User: The target is the terminase small subunit.

Target sequence: MPYQNFLREGAGSMAKTASNHSKAHMDNMNKKAAAAHKKQTIERIKAFLKQSEEYFDVQDRLEQAYSEAGLANAMRWTVQRLQGDYDYNDGREAEVVEAQVEAFEAGDEEIDDPRCVMSYYVRLAYQRIQEQIDTSPIYQEKGMVTRGIFLNKQKRLGGYQDKQETRQDISVNVTFGDGVDASDFK

Starting minibinder: GLQEVLEPAAASALLLVRETGDRDIADHARAYLKVFAEEYPDQADFDPDEISDEALAAFVRGYARRHGL

This is the structural model for those sequences.
């Protein structure tokens, strides 16, 4: 799709440097930026795999519960970033996701959508947290039983659709998922 | 300086959201700034990694608002 040049109004239409010279130059810069972003994302996936496993190992040795916030803290991420990476694969077909994960695991540096791969591994990490809630004796203690029930109702940890049946809007989960603009917003 | 390159970085970020569906506008803008700093080191008196995600995202959102995007 052709790139629209939004840089001409009001700020002066004349480019003074090579970085602002033409549409062809800006298109080239945009391609380089896209490639750089993919490379950064691949590096972040590798960091996530290493650091999340370290987090789970530490929690296991200390016999402490896993948590969404604990995982995010171990990554030095906000919870919102972790959730955003989880949600990225919403609506994607498993076949598409698995092909990209296989390419990543084969060592291909030419991953078409590396955030798709990040989302896959983030979802596996959430599944591991969910498994602990479901099976660990940690959640047999009185206060933790209630917490385990509540956590199993959350979208990313139990998947039981808003069985809280309440006023939890899907607004957090209704994102601009397949639309990249706000035209799908109501 | 940084102020002059932030506008193209924001434009690039919005384009990449449309083309890829990846809505991480701060990461897109930062990637552009890193490419700029590599291509024009004499014009890059800033460190792309020292700018917070919140600042980049806020600038991109402001740019989109100002330009009806």
């Amino acid at each position: 799709m052709p790139y629209q040049n939004f840089l001409r109004e009001g700020a002066g239409s004349m480019a003074k440097t090579a970085s602002n010279h033409s549409k062809a130059h800006m298109d080239n810069m945009n391609k380089k930026a896209a490639a750089a972003h993919k490379k950064q994302t691949i590096e972040r996936i590798k960091a996530f795999l290493k650091q999340s496993e370290e987090y789970f190992d530490v929690q296991d040795r200390l016999e402490q519960a896993y948590s969404e916030a604990g995982l995010a803290n171990a990554m030095r991420w906000t919870v919102q970033r972790l959730q955003g990476d989880y949600d990225y694969n919403d609506g994607r077909e498993a076949e598409v996701v698995e092909a990209q994960v296989e390419a990543f695991e084969a060592g291909d540096e030419e991953i078409d959508d590396p955030r798709c791969v990040m989302s896959y591994y983030v979802r596996l990490a959430y599944q591991r947290i969910q498994e602990q809630i479901d099976t660990s004796p940690i959640y047999q203690e009185k206060g933790m039983v209630t917490r385990g029930i509540f956590l199993n109702k959350q979208k990313r940890l139990g998947g039981y659709q808003d069985k809280q049946e309440t006023r939890q809007d899907i607004s957090v989960n209704v994102t601009f998922g397949d639309g990249v603009d706000a035209s799908d917003f109501k | 300086g940084l102020q002059e390159v932030l506008e193209p970085a924001a434009a690039s970020a919005l384009l990449l959201v449309r083309e890829t569906g990846d809505r991480d506008i701060a990461d897109h803008a930062r990637a552009y700034l890193k490419v700029f700093a590599e291509e024009y080191p004499d014009q890059a008196d800033f460190d792309p990694d020292e700018i917070s995600d919140e600042a980049l995202a806020a600038f991109v959102r402001g740019y989109a608002r100002r330009h009806g995007l």

Reply: Every structure and outcome here reflects a computer model's picture of the interface, with nothing measured at the bench.

User: What happens on changing binder histidine 28 to glutamine?

Reply: The variant is predicted to bind worse. Gln28 still rests against target His37, but the binder shifts and its Leu15 leaves target Asn30. A flexible amide may fit His37 less well than a ring does.

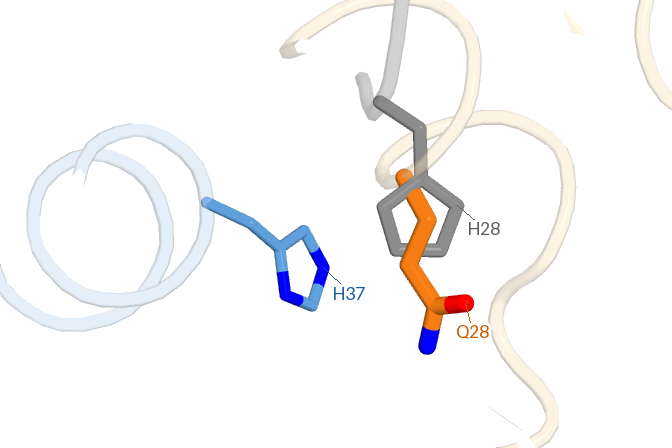
Histidine 28 to glutamine beside target His37, with the old side chain gray, the new one orange and target residues blue. Each close-up shows one of several predicted models, with close polar atoms joined by dashes; a bond that most other predictions lack is treated as absent in the text.

User: And alanine 11 to isoleucine?

Reply: Predicted affinity is lower. In the first helix, Ala11 only grazes target Tyr3, whereas Ile11 packs against target Phe6. The binder moves, however, losing packing with target Asn30, Lys32 and Ala36, which probably outweighs the new hydrophobic contact.

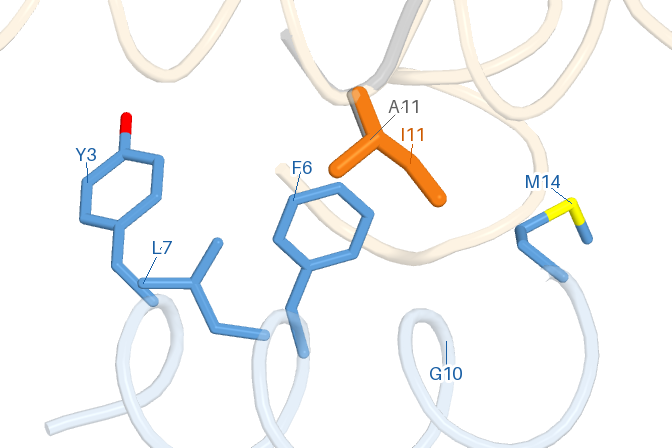
Alanine 11 to isoleucine, with target Tyr3 and Phe6.

User: What about leucine 15 to isoleucine, aspartate 27 to tyrosine and valine 35 to phenylalanine together?

Reply: This variant comes out far behind in the prediction, with no reliable placement on the target. In the baseline, Leu15 meets target Asn30, Asp27 forms salt bridges with target Arg44 and Arg81, and Val35 lies against target Met29 and Lys32. Lost charge pairing or crowding could be responsible, but the changes cannot be separated.

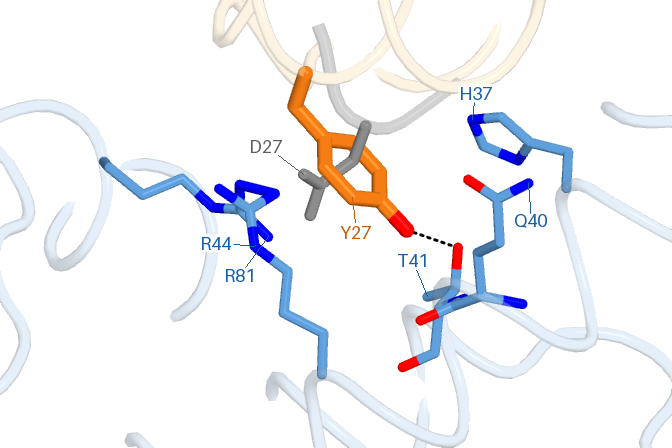
Aspartate 27 to tyrosine, with target Arg44 and Arg81.

User: How about arginine 23 to asparagine, isoleucine 25 to valine and phenylalanine 36 to tyrosine?

Reply: The calculation strongly favors this set, which becomes the baseline. Loop residue Arg23 only brushes target Arg115, while Asn23 hydrogen-bonds to it. Position 25 has no lasting target contact either way, and both rings at 36 just skim target Met29. Replacing a like charge with a hydrogen-bond partner plausibly helps, though no change is tested alone.

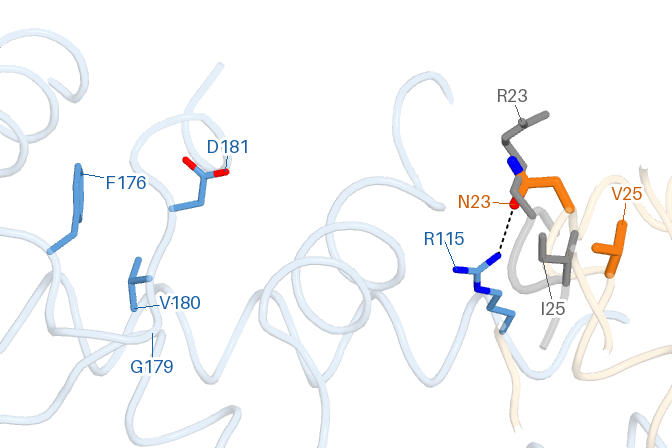
Arginine 23 to asparagine and isoleucine 25 to valine, with target Arg115 and Phe176.

User: What does aspartate 24 to serine do?

Reply: It is predicted to bind better and is carried forward. In the current baseline, Asp24 has only marginal contact with target Arg81 and Arg115. With the binder resettled, Ser24 hydrogen-bonds to target His37, so a small hydroxyl seems more useful in this loop than a loosely paired charge.

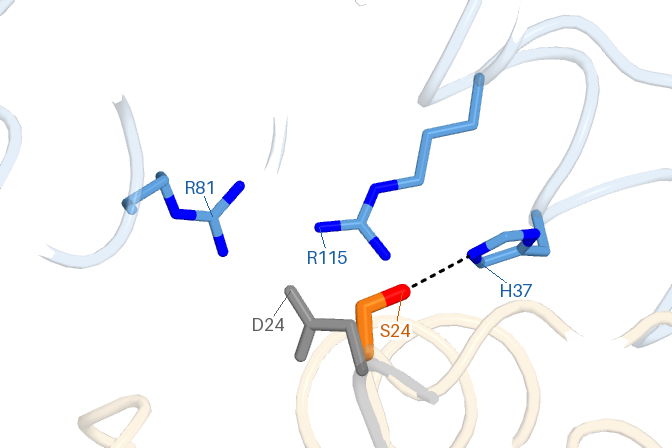
Aspartate 24 to serine, with target His37, Arg81 and Arg115.

User: Now leucine 16 to histidine, aspartate 22 to methionine and alanine 31 to serine?

Reply: Predicted affinity is much lower. His16 gives up leucine's packing on target Ala33 and Ala34 and hardly reaches target His37. Met22 loses aspartate's salt bridge to target Arg115. Ser31 keeps alanine's contacts and adds a hydrogen bond to target Gln40, but the hydrogen bonds from binder Asn23 and Ser24 disappear. The blame cannot be assigned to one change.

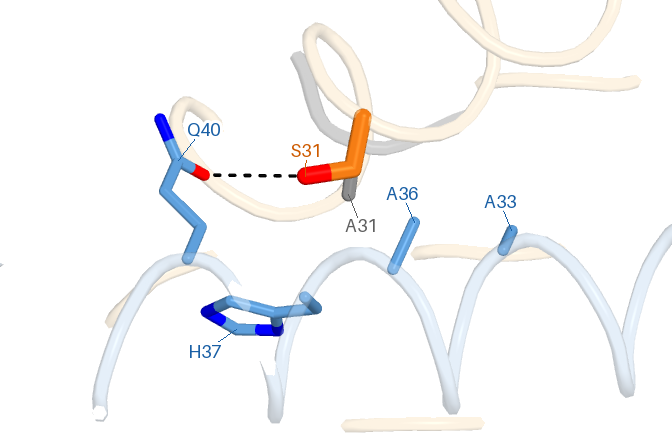
Alanine 31 to serine, with target Ala36, His37 and Gln40.

User: And glycine 21 to tyrosine?

Reply: The calculation disfavors it. Gly21, in the loop, lightly touches target Tyr88, while Tyr21 finds no consistent partner. Binder Leu16 also slides from target Ala33 and Ala34 to Asn30. Glycine may allow a backbone turn that tyrosine strains.

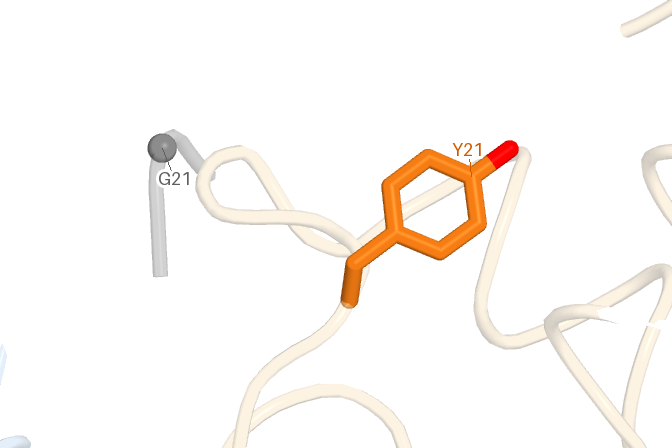
Glycine 21 to tyrosine, with the old binder overlaid on the new pose.

User: What about serine 12 to leucine?

Reply: It is predicted to bind far worse, and the complex becomes uncertain. Ser12 hydrogen-bonds from the first helix to target Asn30. Leucine's side chain cannot make that bond and may be too bulky for the space.

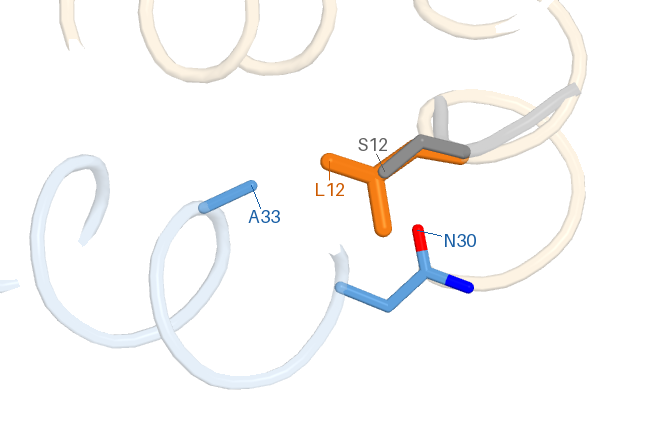
Serine 12 to leucine, overlaid on the baseline pose near target Asn30 and Ala33.

User: How does aspartate 22 to serine fare?

Reply: It comes out well behind in the prediction. Asp22 packs against target Arg115 and forms a salt bridge with it, whereas Ser22 holds no stable contact. Binder Ser24 also loses its bond to target His37, suggesting that the charge pair positions the whole loop.

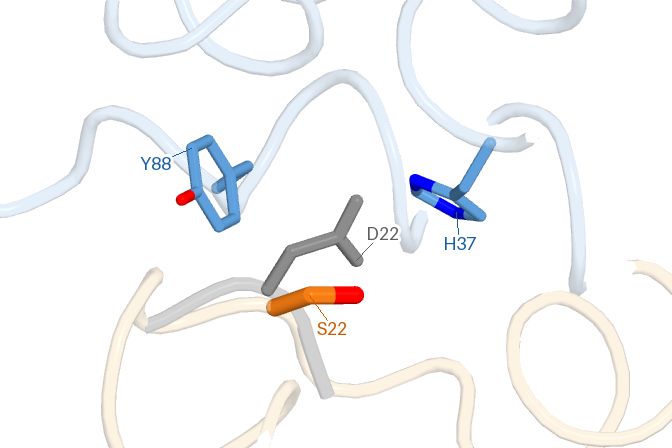
Aspartate 22 to serine near target His37 and Tyr88, with the old binder overlaid on the new pose.

User: And alanine 31 to histidine?

Reply: Predicted affinity falls sharply, and no convincing binding arrangement emerges. Ala31, in the second helix, sits against target Ala36 and His37. A methyl group fits where these helices approach closely, but a ring probably forces them apart.

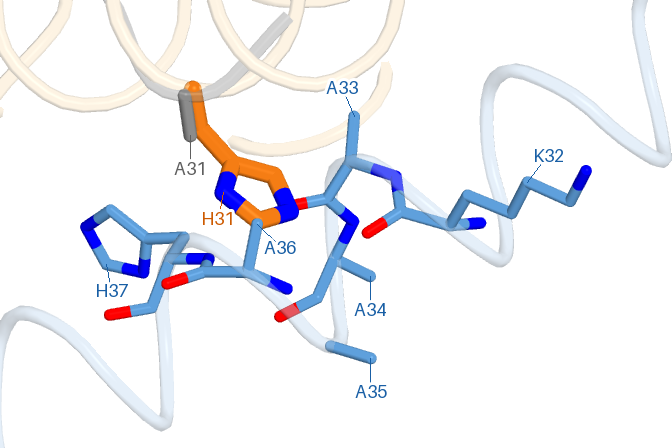
Alanine 31 to histidine, overlaid on the baseline pose beside target Ala36 and His37.

User: What about asparagine 23 to glutamine?

Reply: This variant is predicted to bind worse. Asn23 hydrogen-bonds to target Arg115, which Gln23 scarcely contacts, and binder Ser24 switches its bond from target His37 to Arg115. The amide is the same, so the extra length probably misplaces it.

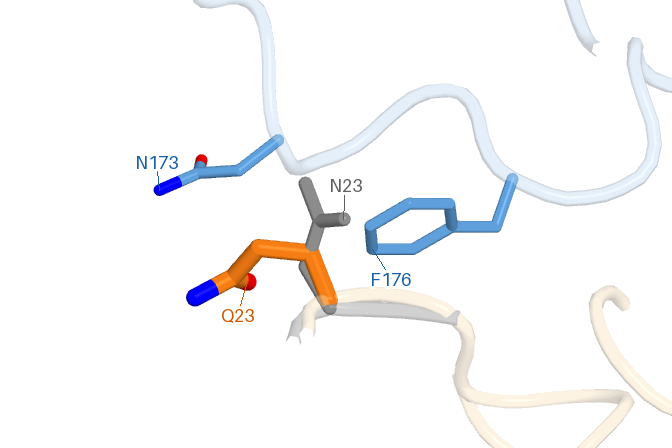
Asparagine 23 to glutamine near target Asn173 and Phe176, with the old binder overlaid on the new pose.

User: What if proline 8 to aspartate, serine 24 to lysine and histidine 28 to lysine are combined?

Reply: The calculation strongly disfavors the combination. Asp8 and Lys28 keep their predecessors' packing on target Met26 and His37, respectively. Lys24 loses serine's hydrogen bond and lies against target Arg81 and Arg115, while binder Asp27 loses its salt bridge to Arg81. Repulsion between positive charges is a likely contributor, though it is not isolated.

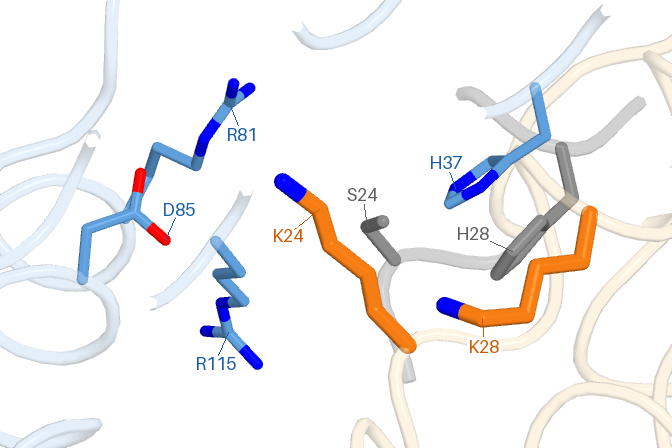
Serine 24 to lysine and histidine 28 to lysine, with target His37, Arg81 and Arg115.

User: And glutamate 39 to leucine?

Reply: It is predicted to bind much worse, with no trustworthy docked structure. At the end of the second helix, Glu39 lies along target Lys32 and forms a salt bridge with it. Leucine offers only a hydrocarbon surface, so the charge appears to matter.

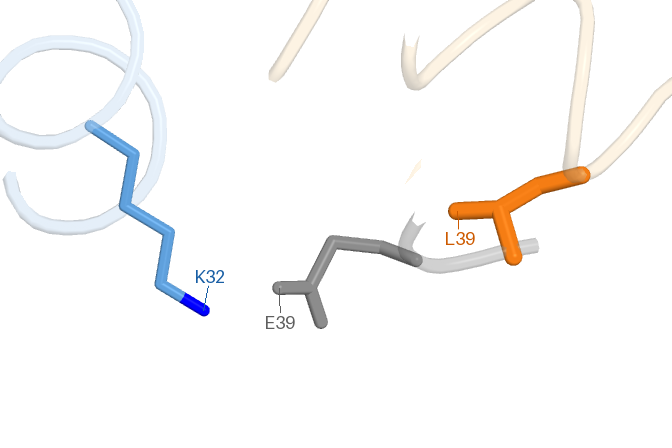
Glutamate 39 to leucine, overlaid on the baseline pose beside target Lys32.

User: What does aspartate 22 to glutamine do?

Reply: Predicted affinity is far lower. The salt bridge to target Arg115 is gone, Gln22 finds no replacement, and binder Ser24 again lets go of target His37. Serine, glutamine and, among other changes, methionine all fare poorly here, pointing to a need for negative charge.

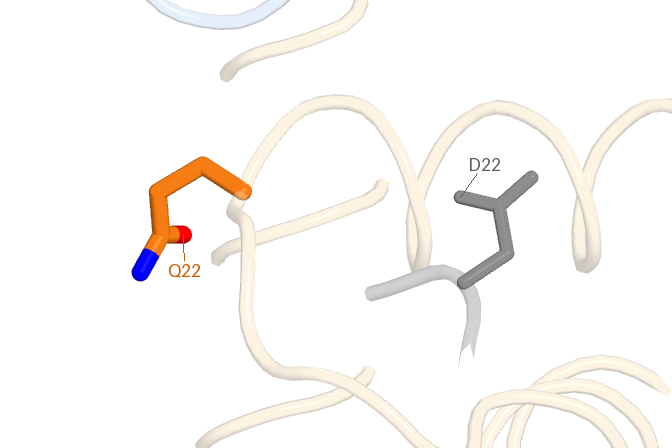
Aspartate 22 to glutamine, with the old binder overlaid on the new pose.

User: How about leucine 16 to tyrosine?

Reply: It comes out ahead in the prediction and becomes the baseline. Leu16 covers target Ala33 and Ala34, while Tyr16 spans Ala34, His37 and Lys38. Binder Asp27 and His28 also gain packing along that helix, although contacts with target Met26 and Gln40 are lost. The long ring seems to cover more surface than leucine or the earlier histidine.

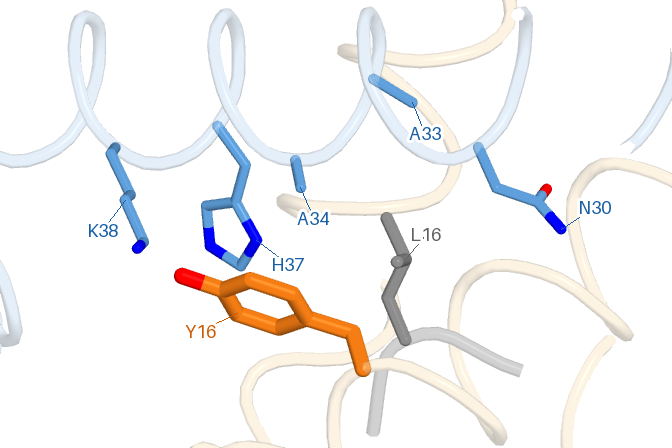
Leucine 16 to tyrosine, with target Ala33, Ala34, His37 and Lys38.

User: And alanine 55 to glutamate?

Reply: Predicted affinity is essentially unchanged, so the baseline stays. Neither side chain at this third-helix position engages the target, which probably explains why the added charge matters so little.

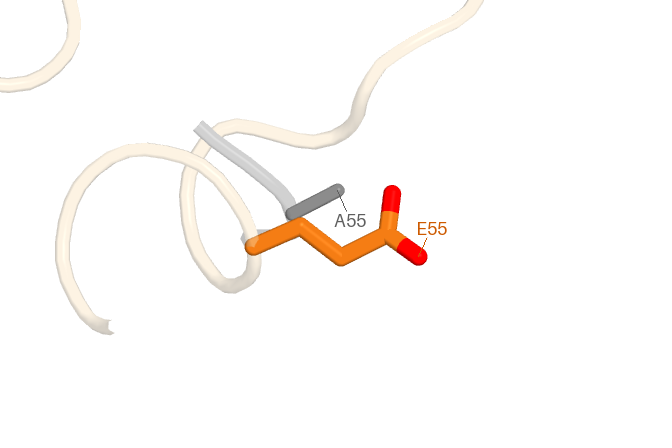
Alanine 55 to glutamate on the binder.

User: Which design is best overall, and what does this target want?

Reply: The best carries Tyr16, Asn23, Ser24, Val25 and Tyr36. It has a confidently modelled interface and is predicted to bind far better than the start.

Final sequence: GLQEVLEPAAASALLYVRETGDNSVADHARAYLKVYAEEYPDQADFDPDEISDEALAAFVRGYARRHGL

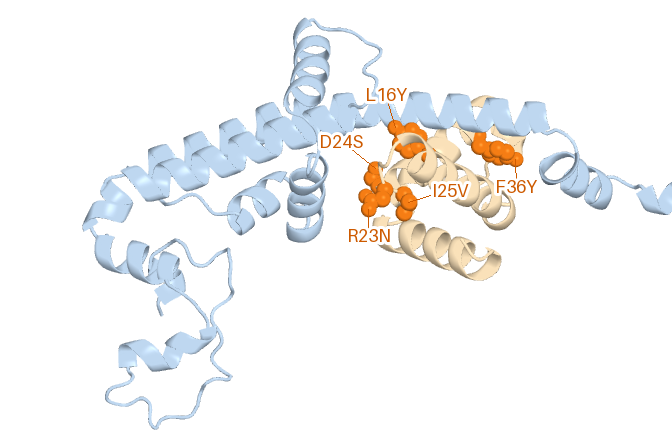
The final complex, with the target pale blue, the binder pale orange and side chains that differ from the start as orange spheres.

The predictions favor acidic binder residues facing the target's positive charges: Asp22 at Arg115, Glu39 at Lys32 and, on less direct evidence, Asp27 at Arg44 and Arg81. They favor short polar side chains for hydrogen bonds, with binder Ser12 at target Asn30, Asn23 at Arg115 and Ser24 at His37.

Along the target helix bearing His37, they favor the rings of binder Tyr16 and His28 and a small Ala31, with Leu15, Tyr32 and Val35 completing the packing. They disfavor added bulk at binder positions 11, 12, 21 and 31, a longer amide at 23, neutral replacements at 22 or 39, and probably positive charge in the loop facing the target's arginines.